A binder at this site has to cover a sheet face where aromatic and aliphatic side chains lie among charged and polar ones, burying the greasy parts without leaving the polar groups short of partners. The target is a yeast cell wall synthesis Kre9/Knh1-like N-terminal domain-containing protein from Agaricales, and the binder is a helical miniprotein of 75 residues. Structures and outcomes alike are computed rather than measured, so each edit's effect is inferred from a predicted complex.

Target sequence: MLTLASPLTLASAVTLHPPFNTHVGGAADVTWVNSPADPPSWNLFLMNISTSFDLKANFGVIDPRAQTVKVTIPSYLRPSDDYVLYATNVSNWDQVLGSSGRFTILP

Starting binder: NEEWSEEDIREEKRQVLAHVLDTVEKVFKKNGVSRRDIRKAKREVRRAFERSGGKHRPVARAYKRSFEESMRKLQ

Folding the sequences together gives this model.
Amino acid sequence: MLTLASPLTLASAVTLHPPFNTHVGGAADVTWVNSPADPPSWNLFLMNISTSFDLKANFGVIDPRAQTVKVTIPSYLRPSDDYVLYATNVSNWDQVLGSSGRFTILP
Amino acid sequence: NEEWSEEDIREEKRQVLAHVLDTVEKVFKKNGVSRRDIRKAKREVRRAFERSGGKHRPVARAYKRSFEESMRKLQ
């Protein structure tokens, strides 16, 4: 056995799924996998990783026990394939609890 | 991105900021923070957004400071 201890042992507590078939101005169903250590609620952000300013939307406080939430993709956004979702602590937005993979928002 | 005019970029930032400030208001109201302190928090968050050009971390830190200060006043 090699001594390859993973430096990535600090996994996020929330695994958000990238939403499919997502359109500017349309509804999107966001789902996730809970962790036992999850706080009783967290905040959901939409980010774009290809632009000089990355914060694109704040969908507000989420009840994790619902395992799904329907959000409206703001009409002011530009189509892009570089969007991600962040789950953060509700009182400390700098504390990221988890994120989605990259996904596309269509026109 | 380079496809967008300066006007388009400014408008998106304005809309994002409005969205963020609406969330500050809703969360702070839910927690019983006074109208005056909500206005103060919104000013702090707006300043951080404008100074950073909308970067997540500076906005997040301003939000955290404002929330903690407001919650201490309610203790």

The binder's helix 1 runs along target Leu55, Lys56, Asn58 and Tyr76. Helix 3 meets target Phe45, Met47 and the loop from Val90 to Asp94, whose Trp93 touches both helices. Each candidate is built on the running best, initially the starting binder.

Adding H56F to the binder should make binding tighter. At the start of helix 3, His56 lies against target Phe45, Met47 and Trp93 and hydrogen-bonds to the Trp93 backbone. Phe56 gives up that bond, keeps Phe45 and Met47, reaches Tyr86 and pairs its backbone with that of target Phe53. A nonpolar ring probably suits this hydrophobic patch better than an imidazole. Binder Lys55 also gains a salt bridge to target Asp54. The edit is carried forward.

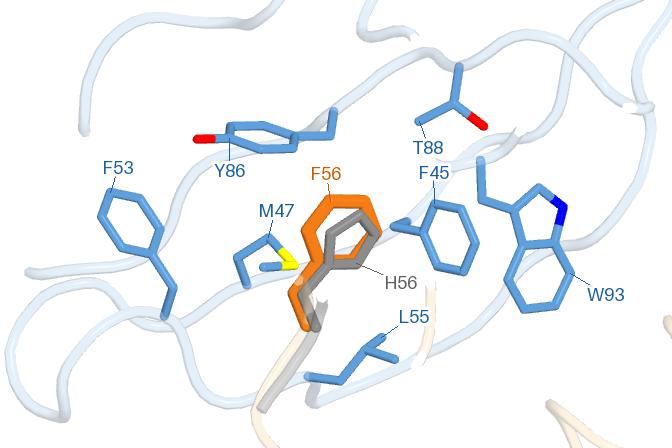
H56F beside target Phe45, Met47, Tyr86 and Trp93, with the old side chain gray, the new one orange and target residues blue. These views use one predicted model apiece and draw its polar contacts as dashes; some don't hold up in repeat predictions, and the text doesn't count them.

With K64F/F67W, the binder is predicted to bind more strongly than the running best. Further along helix 3, Phe64 touches target Ser91 as well as the Asn92 that lysine reaches, and Trp67 replaces phenylalanine against Ser91. The larger rings may cover this loop more fully, though their contributions cannot be separated. Both edits are kept.

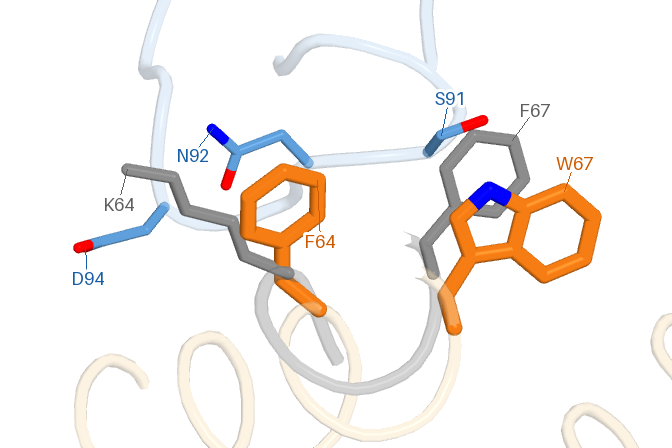
K64F/F67W near target Ser91, Asn92 and Asp94.

The Q15E/V27I candidate is predicted to bind worse than the running best. In helix 1, Glu15 rests on target Tyr76 as glutamine does, and Ile27 only grazes Trp93, where valine has no steady contact. A negative charge beside the tyrosine ring could be a cost, but the contacts offer no clear explanation.

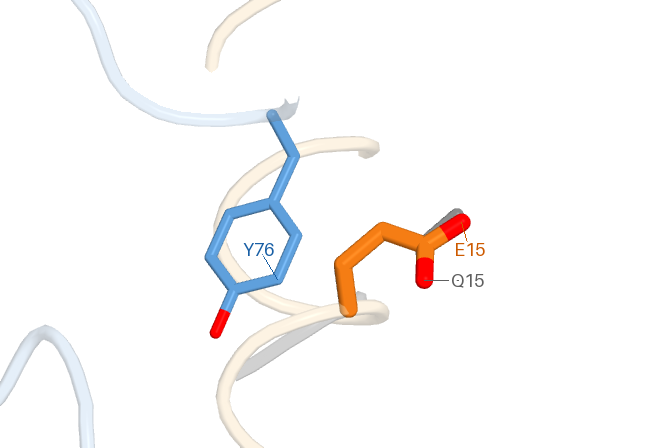
Q15E next to target Tyr76.

All told, E12S/Y63R is expected to bind the target far more weakly. In the running best, Glu12 of helix 1 forms a salt bridge with target Lys56 and a hydrogen bond to the Arg78 backbone, while Tyr63 of helix 3 lies on Trp93. Serine lacks glutamate's charge and reach, and arginine puts a charge in place of a ring. The candidate has no reliable placement, so its new contacts are unknown.

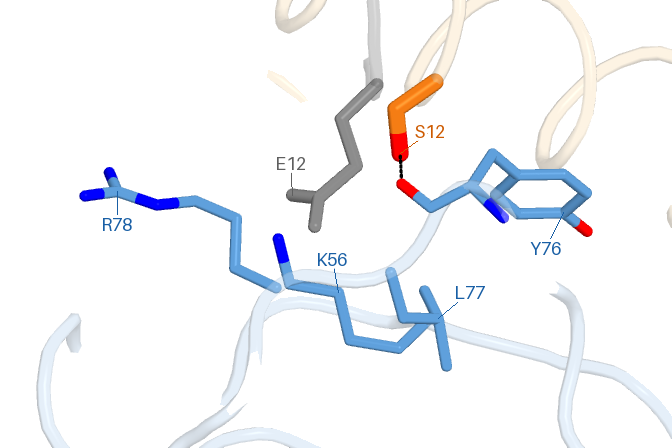
E12S with target Lys56, Tyr76, Leu77 and Arg78.

Predicted binding after F56L/R57Q/A60N is much worse than that of the running best. Leu56 keeps target Leu55 and Trp93 but loses Phe45, Met47 and Tyr86. Gln57 gives up arginine's salt bridge to target Asp94. Asn60 adds hydrogen bonds to target Asn92, Trp93 and Asp94, which apparently do not make up for the lost packing and charge pair.

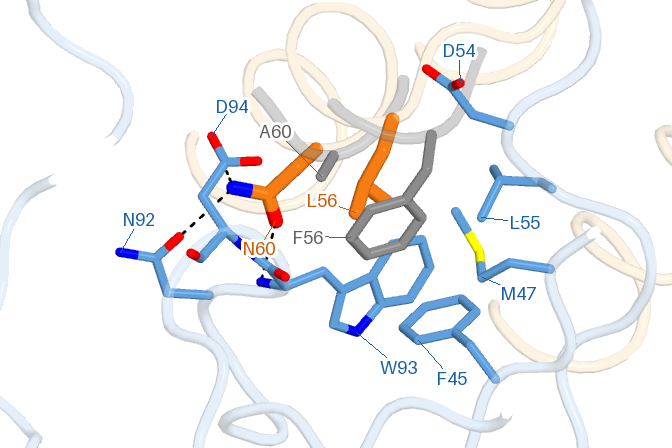
F56L and A60N among target Phe45, Met47, Leu55, Asn92, Trp93 and Asp94.

Modelled binding strength for E12D/Y63F seems far lower than for the running best. Asp12 keeps the charge on a shorter arm, and Phe63 keeps the ring without its hydroxyl, yet no dependable pose emerges. Reach toward target Lys56, the hydroxyl or both may matter.

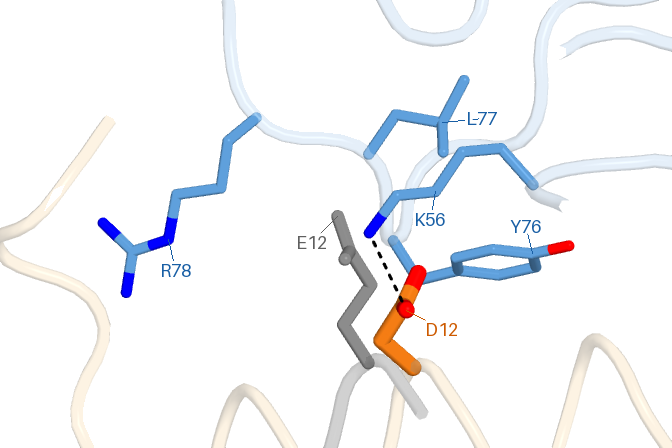
E12D with target Lys56, Tyr76, Leu77 and Arg78.

Adding H19Q/R51K/F64K should tighten binding. In helix 1, His19 hydrogen-bonds to the backbone of target Asn58. Gln19 keeps that bond, adds one from its own backbone to Asn58 and makes another to Tyr76, which suggests that a flexible amide fits this polar spot. Position 51 in helix 2 has no steady target contact with either residue, and the restored Lys64 touches only target Asn92. Gln19 is a plausible source of the gain, but it is not isolated. This candidate becomes the running best.

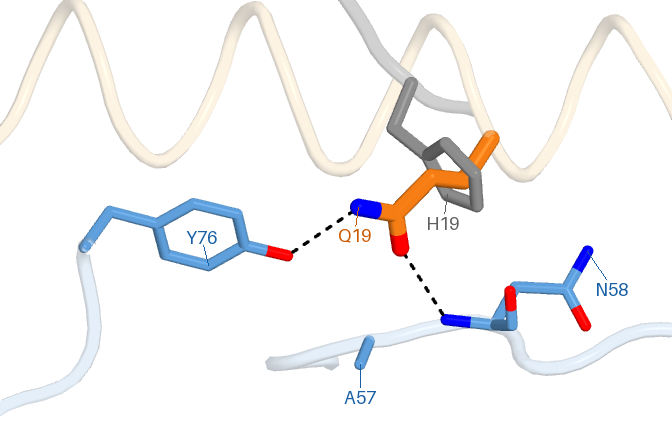
H19Q beside target Ala57, Asn58 and Tyr76.

With W4F/G54A/F56Q, the binder is computed to bind more weakly than the running best. In the N-terminal loop, Trp4 spans target Tyr76, Leu77 and Arg78, whereas Phe4 reaches only Arg78. Ala54 preserves glycine's backbone hydrogen bond with target Leu55. Gln56 bonds to the target Trp93 backbone but loses Phe45, Tyr86 and Thr88. Reduced aromatic coverage at either site could explain the drop.

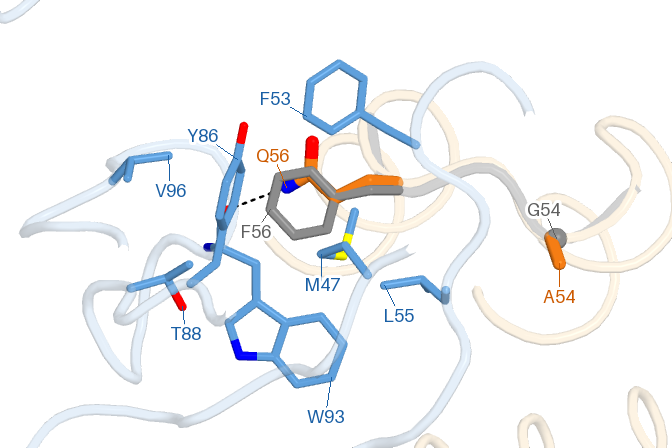
F56Q and G54A near target Met47, Phe53, Leu55, Tyr86 and Trp93.

The F56G/W67F candidate is predicted to bind far worse than the running best. Gly56 leaves the hydrophobic patch uncovered and merely brushes target Asp54, while neighboring binder Lys55 loses its hydrogen bond to the target Thr51 backbone. Phe67 still rests on target Ser91, so the missing ring at 56 is the likelier cause.

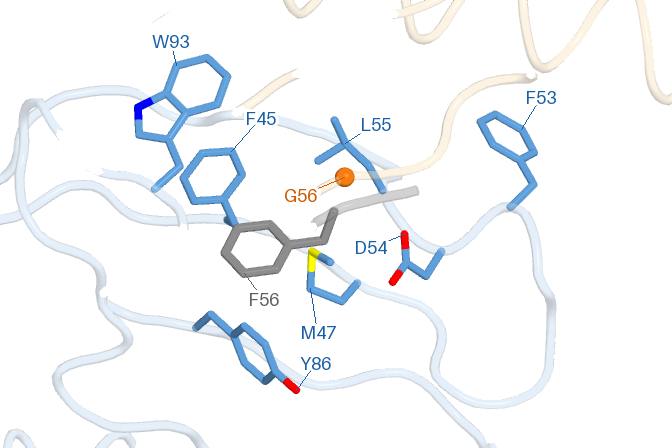
F56G with target Phe45, Met47, Asp54, Leu55 and Tyr86.

Overall, Q19K/V27N/R61K is expected to bind the target more weakly. Lys19 loses glutamine's hydrogen bonds to target Asn58 and Tyr76. Asn27 trades packing on target Val90 for a hydrogen bond to Asn43, and Lys61 in helix 3 forms a salt bridge with Asp94, which arginine only skims. These new polar contacts seem insufficient to offset the losses.

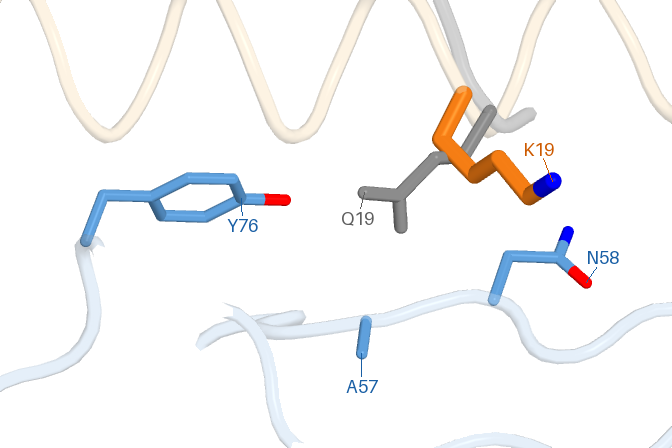
Q19K beside target Ala57, Asn58 and Tyr76.

Predicted binding after Q19K/Y63M is worse than that of the running best. Lys19 retains only the bond from its backbone to target Asn58. Met63 still lies on target Ser91 and Trp93 but cannot make tyrosine's hydrogen bond to the Val90 backbone. Both edits remove side-chain hydrogen bonds, and either may be responsible.

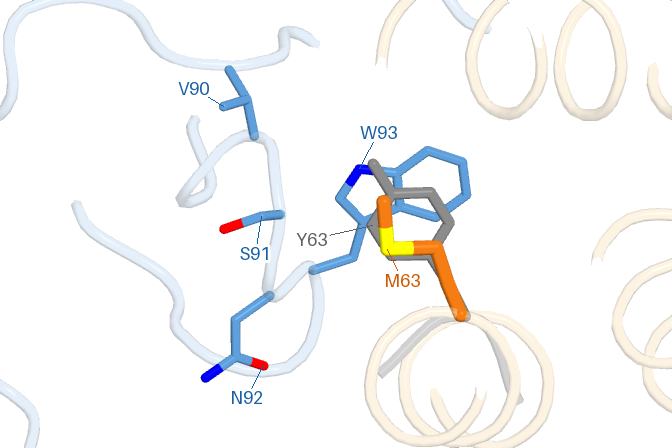
Y63M against target Val90, Ser91, Asn92 and Trp93.

Modelled binding strength for V20A/K55S/A60M seems much lower than for the running best. Ala20 loses valine's contact with target Trp93, and Ser55, in the loop before helix 3, loses the salt bridge to Asp54 and the bond to Thr51. Met60 extends beyond alanine's contacts to target Phe45. The whole binder shifts, perhaps because it has lost anchors or because methionine crowds a close approach.

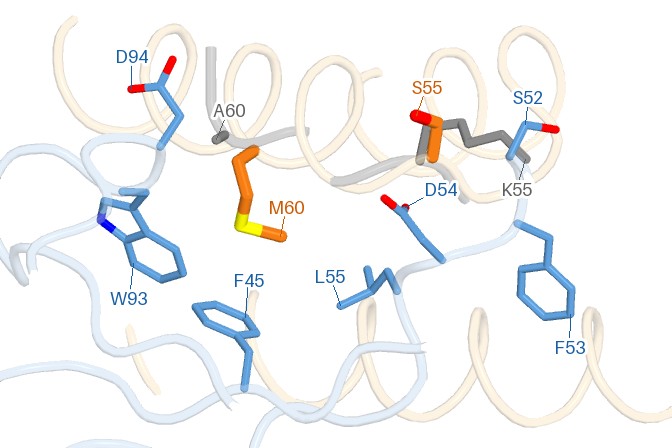
A60M and K55S near target Phe45, Ser52, Asp54, Trp93 and Asp94.

Adding V20I/W67F should make little difference to binding. Ile20 meets target Trp93 as valine does, and Phe67 meets Ser91 as tryptophan does. Both positions appear to tolerate a similar hydrophobic residue. The running best is retained.

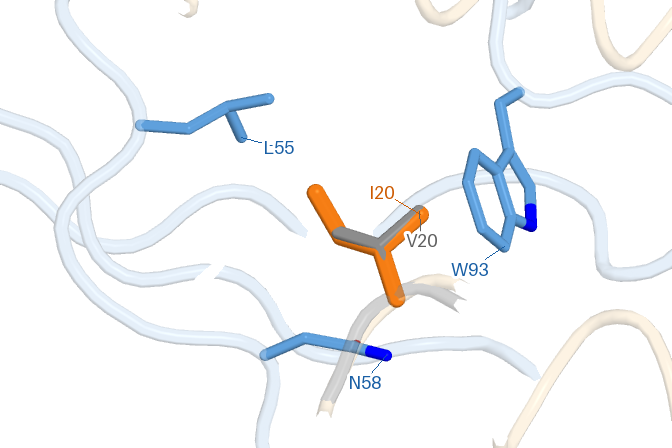
V20I near target Leu55, Asn58 and Trp93.

With E12D/K13E/V24A, all in helix 1, the binder is predicted to bind more weakly than the running best. Asp12 loses the salt bridge to target Lys56. Glu13 gives up lysine's faint contact with target Asp54, and Ala24 grazes Asn58 where valine grazes Trp93. The lost salt bridge is the clearest change, consistent with a need for glutamate's length.

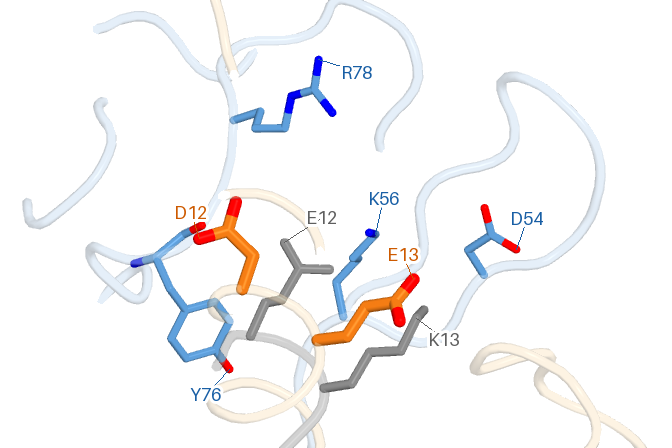
E12D and K13E with target Asp54, Lys56, Tyr76 and Arg78.

The F56R/K64P candidate is predicted to bind far worse than the running best. No trustworthy pose is found. Arginine would bring a charge to the patch around target Phe45 and Met47, and proline, replacing the lysine that touches target Asn92, could distort helix 3.

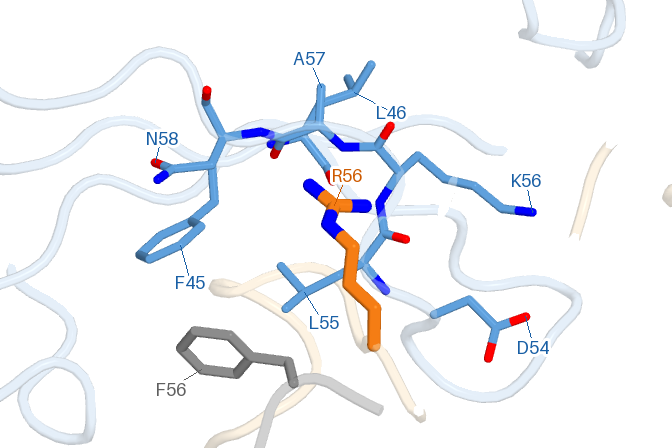
F56R laid onto the earlier design's pose, with target Phe45, Asp54, Leu55 and Lys56.

All told, Q19M/A60L is expected to bind the target far more weakly. Met19 lies against target Ala57 and Tyr76 but makes none of glutamine's hydrogen bonds. Leu60 reaches target Phe45, as methionine does there, and binder Lys55 loses its salt bridge to Asp54. Bulk at 60 may push the neighboring loop out of place, though the edit at 19 could account for the loss too.

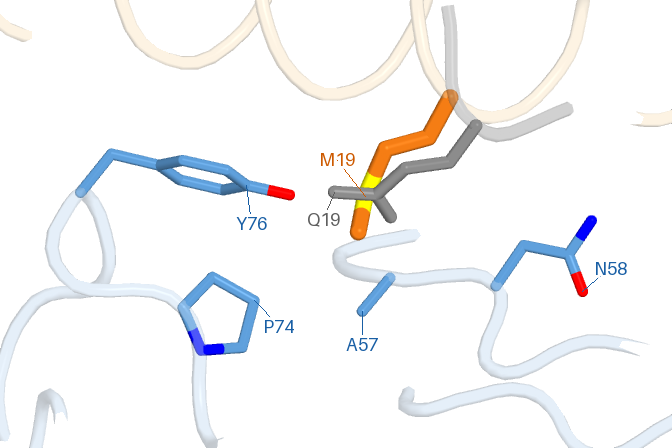
Q19M beside target Ala57, Asn58, Pro74 and Tyr76.

The best design overall is the one from the seventh candidate, which differs from the start by H19Q/R51K/H56F/F67W. Its modelled interface is confident, and it is predicted to bind far better than the starting binder.

Final binder: NEEWSEEDIREEKRQVLAQVLDTVEKVFKKNGVSRRDIRKAKREVRRAFEKSGGKFRPVARAYKRSWEESMRKLQ

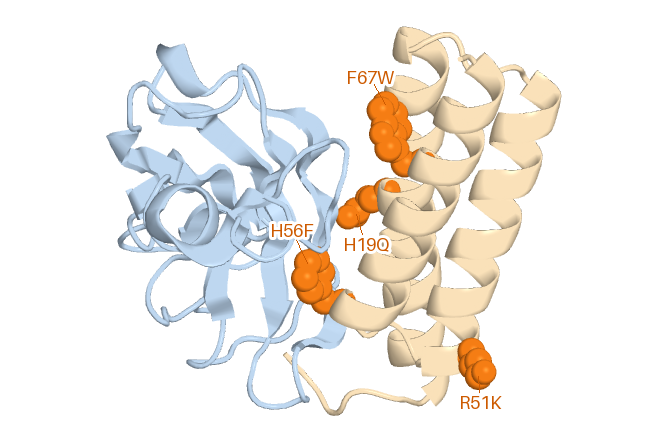
The final complex, with the target pale blue, the binder pale orange and side chains that differ from the start as orange spheres.

The predictions most clearly favor phenylalanine at binder position 56, covering target Phe45, Met47, Leu55, Tyr86 and Thr88. It is the only edit tested alone, so the other preferences are more tentative. Around target Trp93, they favor valine or isoleucine at 20, a small alanine at 60, and tyrosine at 63, whose hydroxyl can reach the Val90 backbone. Tryptophan at 4 spans target Tyr76 to Arg78, and either aromatic tried at 67 seems to serve against Ser91.

At the polar rim, the predictions favor Gln19 for hydrogen bonds to target Asn58 and Tyr76, along with salt bridges from binder Glu12 to target Lys56, binder Lys55 to target Asp54, and binder Arg57 to target Asp94. They argue against a non-aromatic residue at 56, a larger one at 60, a shorter one at 12, lysine or methionine at 19, and giving up established packing for new hydrogen bonds.